# Reading a minibinder's interface with a head decoration protein

The target is the head decoration protein of Aurantimonas coralicida, or possibly one domain of it.

Target sequence: MAIDSNLYTIPGLKAEKDLSSHQFKAMELSGAFQVDLPDSAADIVVGILQNKPAAAGRAAEVRQFGITKWKAGATITVGARVGTTSAGLAVVKTANNDWFNGIALSAGDNGEIVEVLLTGGGYFGT

Starting binder sequence: MSMPEEAAEAIKLAAKKGGKEDAKKVYKQFQEVMEKGKGPAAFPPEVQKQIREAMKEALEEIEEEDS

In silico complex, binder last:
């Protein structure tokens, strides 16, 4: 089958600003079809930035679902639920009602690229 | 790829990077996410079954390749 597996990529997303230094960081919607880094760790992200848009209005490729690289903002352990910091970095989420976006597939320390399975977002409630 | 295919690939990737025990950790956590998770990405039961089957098959293949 020749069908592309990119079913969960939002078409037409554009960068709010120069995001070229933010490859593999989490993105939030900052306007109509526009993405930027999250404003807080509680923001619901749309996915992980895959490319390096170098100016406002450039195409932003954001992966919402499946396996992605994600830059770590703390120590990540394999199998942990992960979500974002306010800087778009991956961190382990352990508390009820903490928003997570996926499951870590590799371990890493702060600043390293880890592999994460994006499950589409969620939380464990009380 | 579909979510079951992505999940199977995730198992294989975890095993490649950290071995079979790491793949099992990913398997257990995804099962918990499907059982306890709330939010927009809740999977229907049929999709959950497909994800579990795909991950189990990937784990079995990893064990066979190491024998």
């Amino acid at each position: 089958m020749a069908i592309d597996s990119n079913l969960y990529t939002i078409p037409g997303l554009k960068a709010e600003k120069d995001l070229s230094s933010h490859q593999f960081k989490a993105m939030e919607l900052s306007g109509a079809f526009q993405v930027d880094l999250p404003d807080s760790a509680a923001d619901i992200v749309v996915g992980i930035l895959q490319n390096k848009p170098a100016a406002a209005g450039r195409a932003a490729e954001v992966r919402q679902f499946g396996i992605t690289k994600w830059k770590a903002g703390a120590t990540i352990t394999v199998g942990a639920r992960v979500g974002t910091t306010s800087a778009g970095l991956a961190v382990v989420k352990t508390a009820n009602n903490d928003w997570f976006n996926g499951i870590a597939l590799s371990a890493g320390d702060n600043g390293e690229i880890v592999e994460v399975l994006l499950t589409g977002g969620g939380y464990f409630g009380t | 790829m579909s979510m079951p295919e992505e999940a199977a690939e995730a198992i294989k990737l975890a095993a490649k990077k950290g071995g079979k025990e790491d793949a099992k950790k990913v398997y257990k956590q995804f099962q918990e996410v499907m059982e306890k998770g709330k939010g927009p990405a809740a999977f229907p039961p049929e999709v959950q079954k497909q994800i579990r089957e795909a991950m189990k098959e990937a784990l079995e293949e990893i064990e066979e390749e190491d024998s």

All structures and binding outcomes here are computed predictions, and none has been measured.

## Binder helices 1 and 2

Binder V26, in helix 2, rests against target L105, and binder K36, in the same helix, lies on target F124. Are V26Y and K36M together a good idea or a bad idea for binding?

Prediction: A bad idea. Computed binding falls far below that of the reference, meaning the best design so far, here the starting binder. The candidate has no reliable bound structure, so its contacts are unknown. Tyrosine may be too large for valine's space, but either mutation could be responsible.

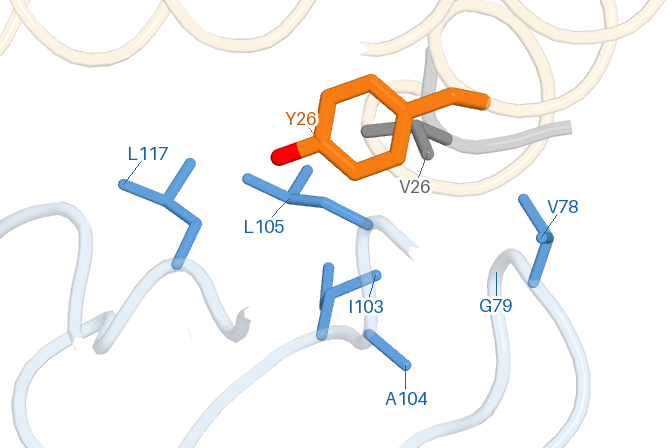
V26Y near target V78, I103, L105 and L117, with the old side chain gray, the new one orange and target residues blue. Here and below, any dashes link polar atoms that lie close in one sampled model; the text follows the consensus of the predictions, so the two can differ.

Binder M3, in helix 1, touches target F65, and binder D22, in helix 2, touches target V78. Does combining M3L and D22Q compromise binding relative to the reference?

Prediction: Yes, modelled binding is weaker, and the pair is dropped. L3 still meets F65 and Q22 still meets V78, so the contacts do not explain the loss or show which mutation causes it.

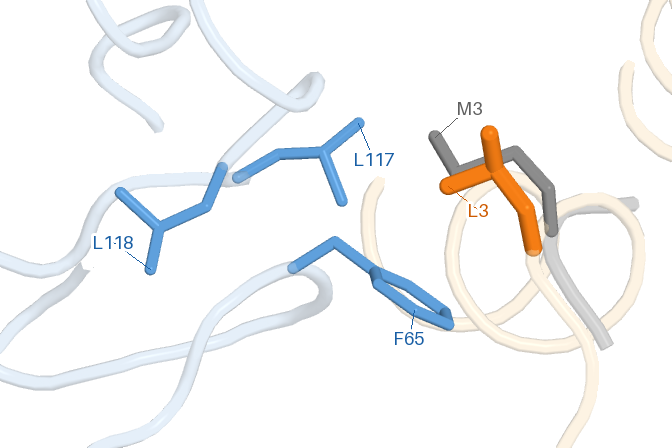
M3L with target F65, L117 and L118.

Binder A41, in the loop after helix 2, only grazes target T119 and G121. How would A41L change the interaction?

Prediction: It likely wouldn't change its strength, so A41 stays. Leucine reaches target G120, and binder M3 gains a backbone hydrogen bond to target Y8. There seems to be room for a larger side chain, but little reward for lying against a glycine.

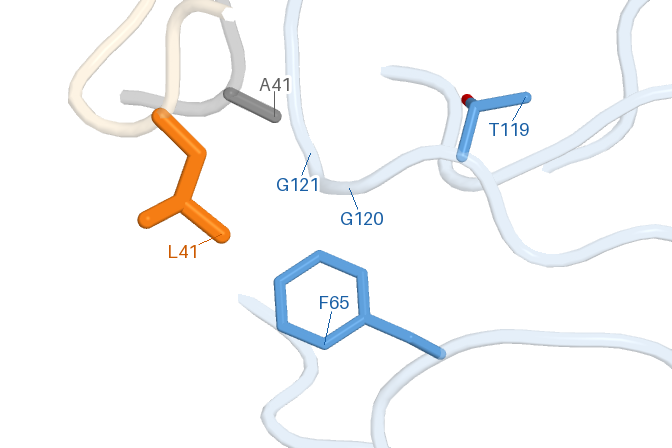
A41L with target F65, T119, G120 and G121.

Binder K25, in helix 2, sits just within reach of target V78 and G79. Is K25R a good or a bad idea?

Prediction: Neither, really. Expected binding holds steady, and K25 stays. Arginine is just as distant from those residues, although binder E32 now touches target F124. Exchanging long, positive side chains probably matters little at the edge of the interface.

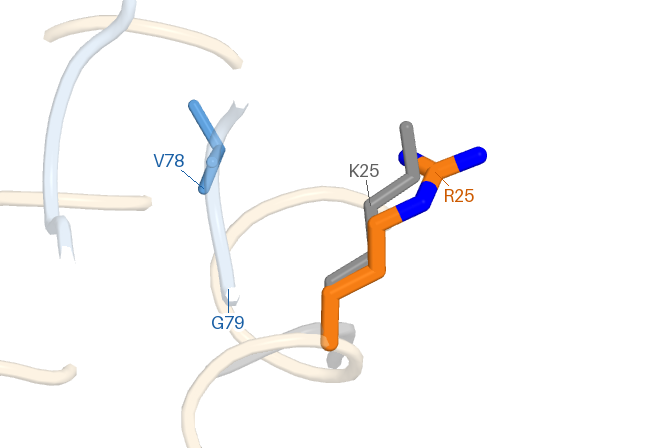
K25R with target V78 and G79.

Binder M3 leans on the ring of target F65. Does M3F compromise binding?

Prediction: No, it matches the reference in the model and is not adopted. F3 keeps F65, reaches target L117 and makes a backbone hydrogen bond to target Y8, while binder K38 picks up target F124. Phenylalanine appears to suit this hydrophobic patch about as well as methionine, despite the longer list of contacts.

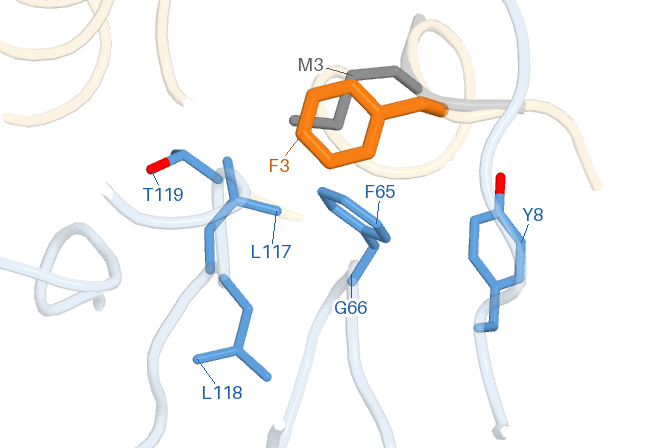
M3F with target Y8, F65 and L117.

Binder L13, in helix 1, lies against the acidic target E115. How would L13R change the interaction?

Prediction: It would probably leave binding much as it is, so L13 stays. R13 forms a salt bridge with E115 and touches target I67. Binder K17 already pairs with E115, which may leave little to gain from another positive charge.

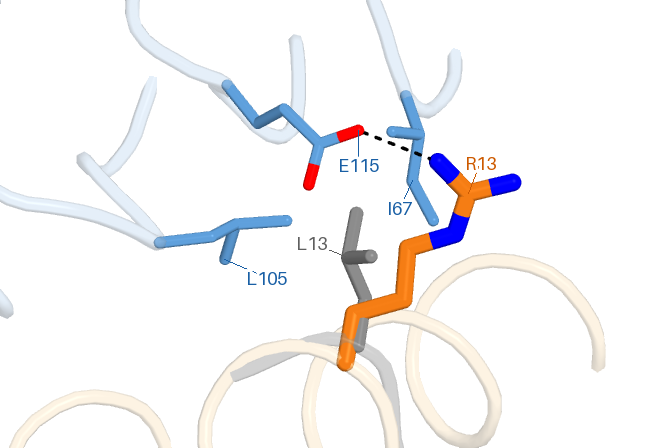
L13R with target I67, L105 and E115.

## The loop after helix 2

Binder P40, in this loop, contacts target W99. Is P40A a good or a bad idea?

Prediction: A good idea. Computed affinity rises, and this candidate becomes the reference. A40 leaves W99, settles against target G120 and forms a backbone-to-backbone hydrogen bond with target G121. Proline restricts the backbone and has no amide hydrogen to donate, so removing it plausibly lets the loop pair with this glycine-rich stretch.

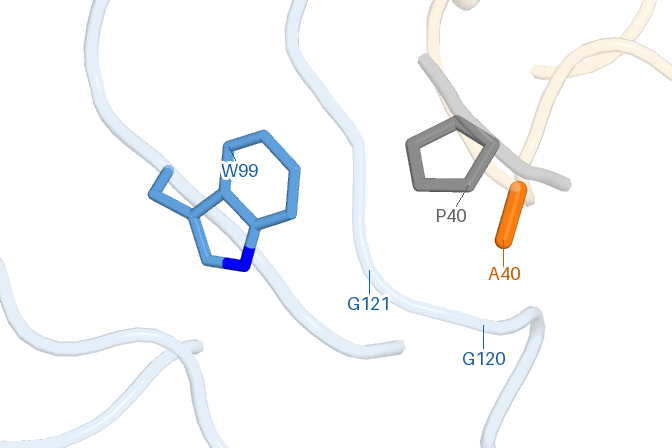
P40A with target W99, G120 and G121.

## The helical faces

In helix 1, binder A10 nestles among target I67, L105 and L117, while binder K17 forms a salt bridge with target E115. Does combining A10I and K17R compromise binding?

Prediction: Yes, the modelled loss is large, and neither mutation is kept. Both new residues retain the old partners, but binder E6 loses its salt bridge with target R63, its contact with G66 and its hydrogen bond to the I67 backbone. The bulkier isoleucine may push the helix away from the target, though K17R could also contribute.

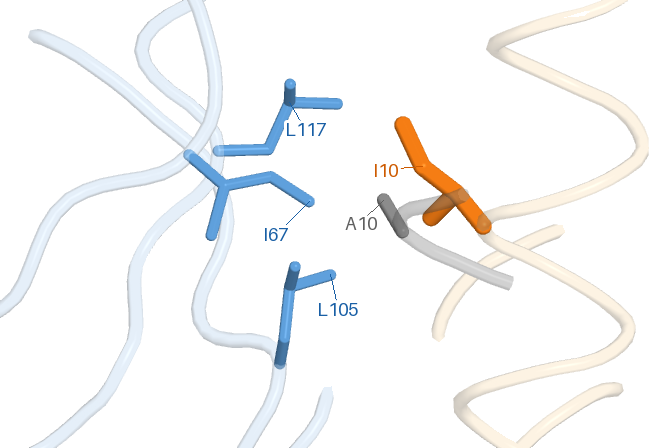
A10I with target I67, L105 and L117.

In the current reference, binder M3 touches both target F65 and L117. How would M3P change the interaction?

Prediction: It would be expected to weaken it, so M3 stays. P3 reaches only F65, and binder F43 shifts from target T119 to F65. Proline is probably too short to span a patch that methionine and phenylalanine can both cover.

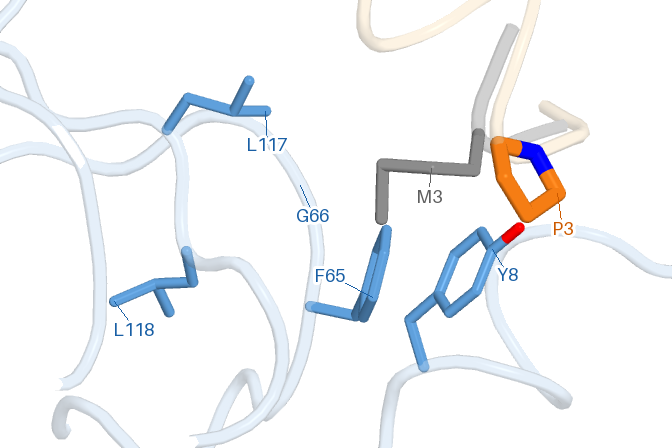
M3P with target F65, G66 and L117.

Binder D22 sits against target V78. Is D22Y a good or a bad idea?

Prediction: A bad idea. Computed binding drops, and D22 stays. Y22 still touches V78, but binder K17 loses target E115, salt bridge included, and binder Q29 loses target R81. The large ring may disturb how both helices sit on the target.

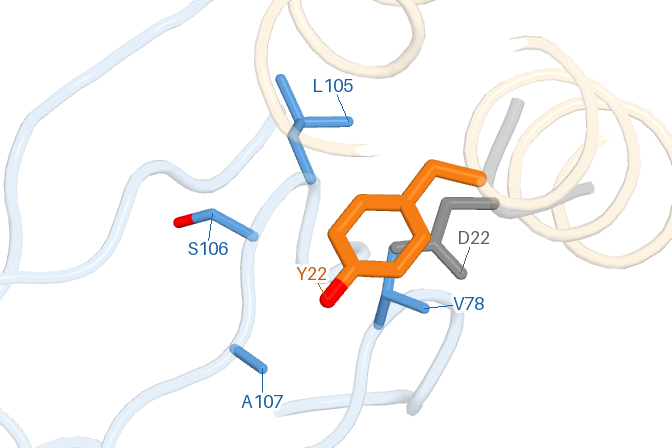
D22Y with target V78, L105, S106 and A107.

Binder A10 faces target I67, L105 and L117. Binder Q29, in helix 2, hydrogen-bonds to the target G79 backbone and touches R81 and I103. Does combining A10L and Q29V compromise binding?

Prediction: Yes, severely. The model cannot place this candidate with confidence, and it is discarded. Leucine may overfill the space at position 10, and valine's side chain cannot make glutamine's hydrogen bond. Either change, or both, could account for the result.

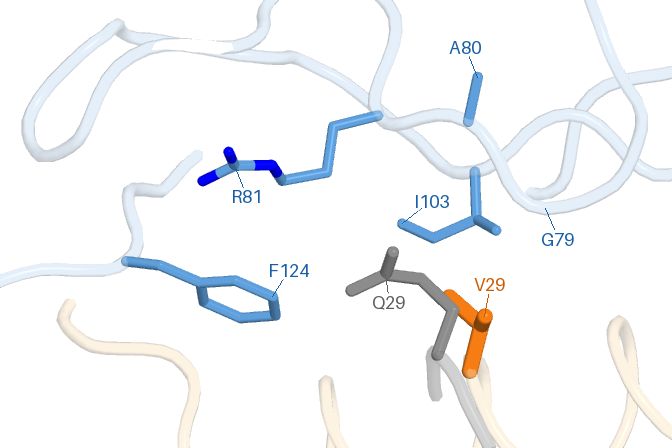
Q29V with target G79, R81, I103 and F124.

## The loop beside target Y123 and F124

Binder G37, just past helix 2, makes only glancing contact with target Y123 and F124. How would G37A change the interaction?

Prediction: It likely wouldn't alter binding, and the reference keeps G37. The added methyl group rests on the F124 ring, a compatible contact that seems too small to matter alone.

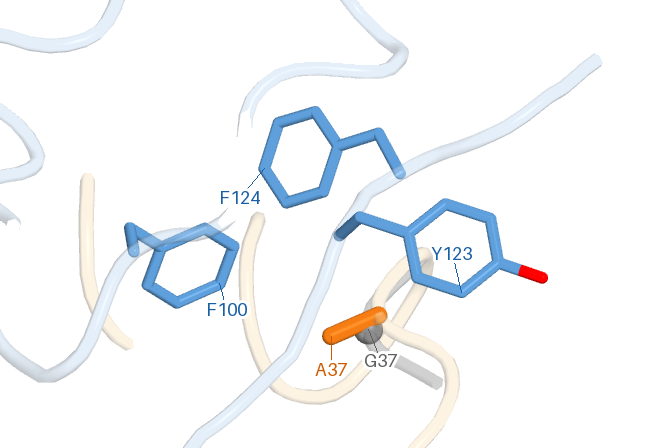
G37A with target F100, Y123 and F124.

Binder K38, in the same loop, lies along target Y123 and G125, and its backbone hydrogen-bonds to that of Y123. Is K38R a good or a bad idea?

Prediction: Neither. Modelled binding is about the same, so K38 stays. Arginine reproduces these contacts, as makes sense when the hydrogen bond comes from the backbone and the side chains are similarly long and charged.

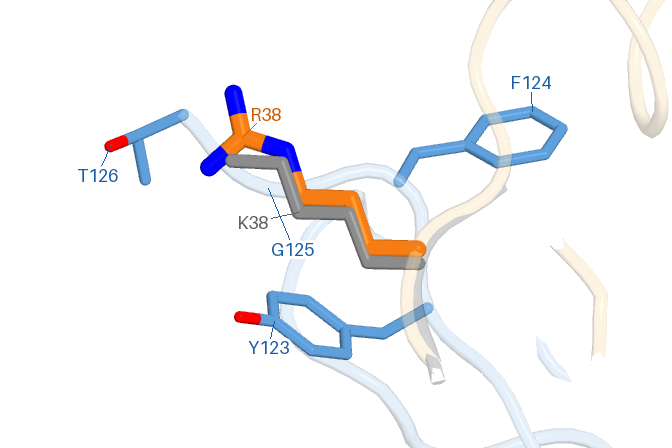
K38R with target Y123, F124, G125 and T126.

Binder A10 sits among target I67, L105 and L117, and binder G37 skims target Y123 and F124. Does combining A10V and G37F compromise binding?

Prediction: Yes, computed binding falls sharply, no dependable complex emerges, and the pair is dropped. Every candidate that enlarges A10 has now fared far worse, which suggests a tight space. Each carries a second mutation, however, and here phenylalanine could be crowding the loop.

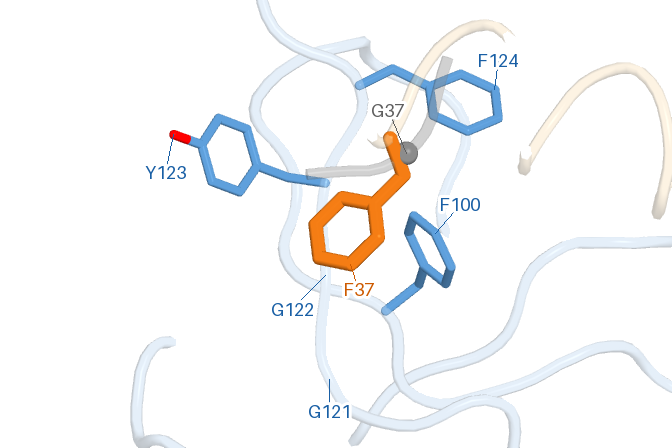
G37F, with the candidate laid onto the reference's pose, near target F100, Y123 and F124.

## Helix 1 and its neighbours

Binder A7, in helix 1, scarcely reaches target L117. How would A7K change the interaction?

Prediction: It would weaken it in the model, so A7 stays. K7 does lie against L117, but binder E6 loses its salt bridge with target R63 and its hydrogen bond to the I67 backbone, and binder F43 leaves target T119. A positive charge may sit poorly by this hydrophobic surface and unsettle the neighbouring E6.

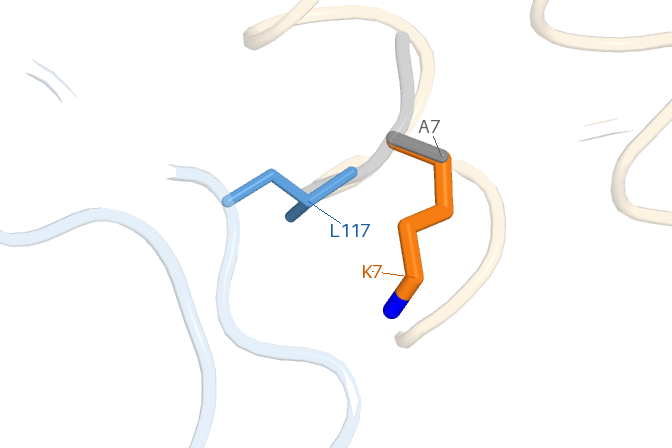
A7K with target L117.

With binder A7 still at the margin of target L117, is A7R a good or a bad idea?

Prediction: A bad idea. Expected binding drops, and the reference stands. R7 contacts L117, while binder E6 gives up target R63, G66 and I67 and hydrogen-bonds to target Y8 instead. The resemblance to A7K suggests a shared problem with a long, positive side chain here.

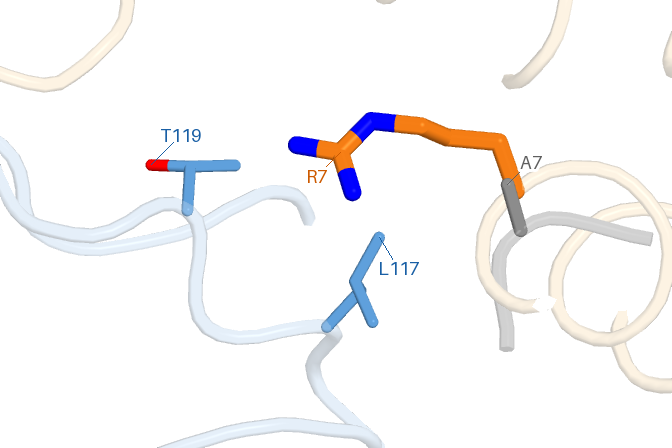
A7R with target L117 and T119.

Binder K17 forms a salt bridge with target E115, and binder D22 touches target V78. Does combining K17N and D22E compromise binding?

Prediction: Yes, computed binding is weaker, and neither is kept. N17 hydrogen-bonds to target E115 and the L105 backbone and touches S106. E22 keeps V78, and binder F43 loses target T119. The new hydrogen bonds may not repay the lost salt bridge, but every candidate that replaces D22 also fares worse, so the cause is unsettled.

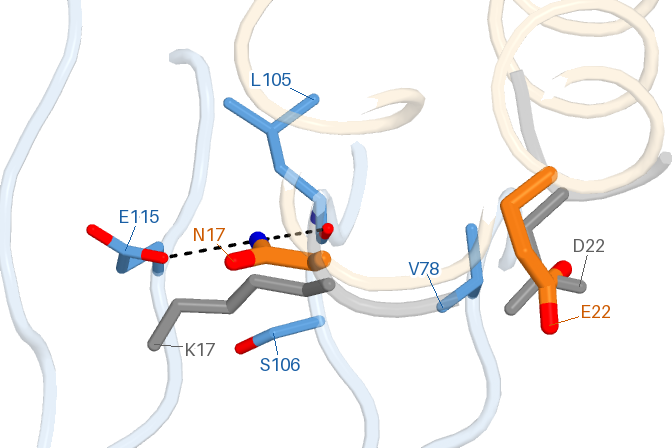
K17N and D22E with target V78, L105, S106 and E115.

Binder A7 is only faintly in touch with target L117, as is binder G37 with target Y123 and F124. How would A7F and G37A together change the interaction?

Prediction: They would strengthen it in the model, and this candidate becomes the reference. F7 lies against L117 and A37 against F124, although binder Q29 loses target R81 and binder F30 loses target T119. Since G37A alone makes no clear difference, A7F probably drives the gain, perhaps with help from A37. Unlike lysine or arginine, phenylalanine offers L117 an uncharged, hydrophobic partner, and binder E6 keeps its contacts.

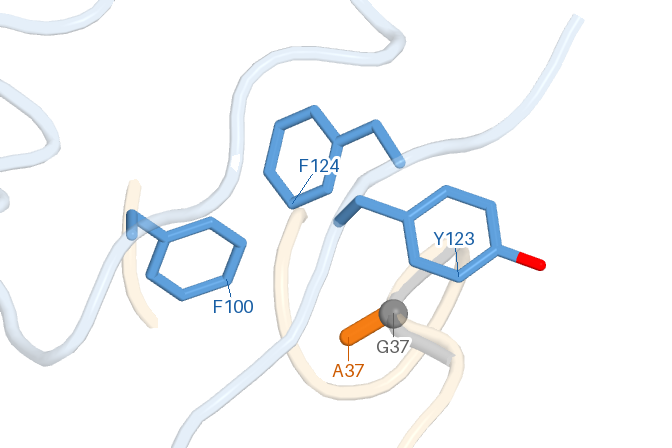
G37A, from the candidate that also carries A7F, with target F100, Y123 and F124.

## What the target wants from a binder

The best design overall carries A7F, G37A and P40A. It has a confidently modelled interface and is predicted to bind far better than the starting binder.

Final binder sequence: MSMPEEFAEAIKLAAKKGGKEDAKKVYKQFQEVMEKAKGAAAFPPEVQKQIREAMKEALEEIEEEDS

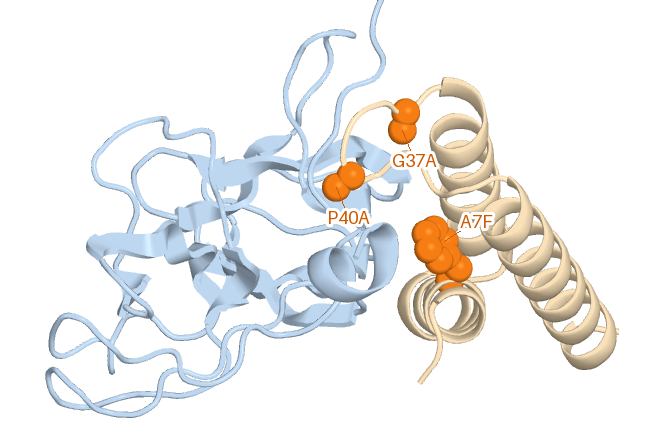
The final complex, with the target pale blue, the binder pale orange and side chains that differ from the start as orange spheres.

The predictions favor hydrophobic side chains over the target surface formed by F65, I67, F100, I103, L105 and L117. On the binder, that means methionine or phenylalanine at position 3, phenylalanine at 7 and probably nothing larger than alanine at 10. Binder V26, F30 and V33 complete this face, though their individual contributions are not isolated.

Around it, the favored designs keep binder E6 paired with target R63 and the I67 backbone, binder K17 with target E115, and binder Q29 with the target G79 backbone. Aspartate remains the preferred residue at binder position 22.

In the binder loop, the predictions favor backbone hydrogen bonds, from K38 to target Y123 and from A40 and A41 to target G121, with alanine preferred to proline at 40. Arginine at 13, 25 or 38 and leucine at 41 are tolerated without predicted gain, as is alanine at 37 on its own.

The predictions argue against proline at binder position 3, lysine or arginine at 7 and tyrosine at 22. Less certainly, because the evidence comes from paired mutations, they also disfavor extra bulk at 10 or 26 and a large ring at 37.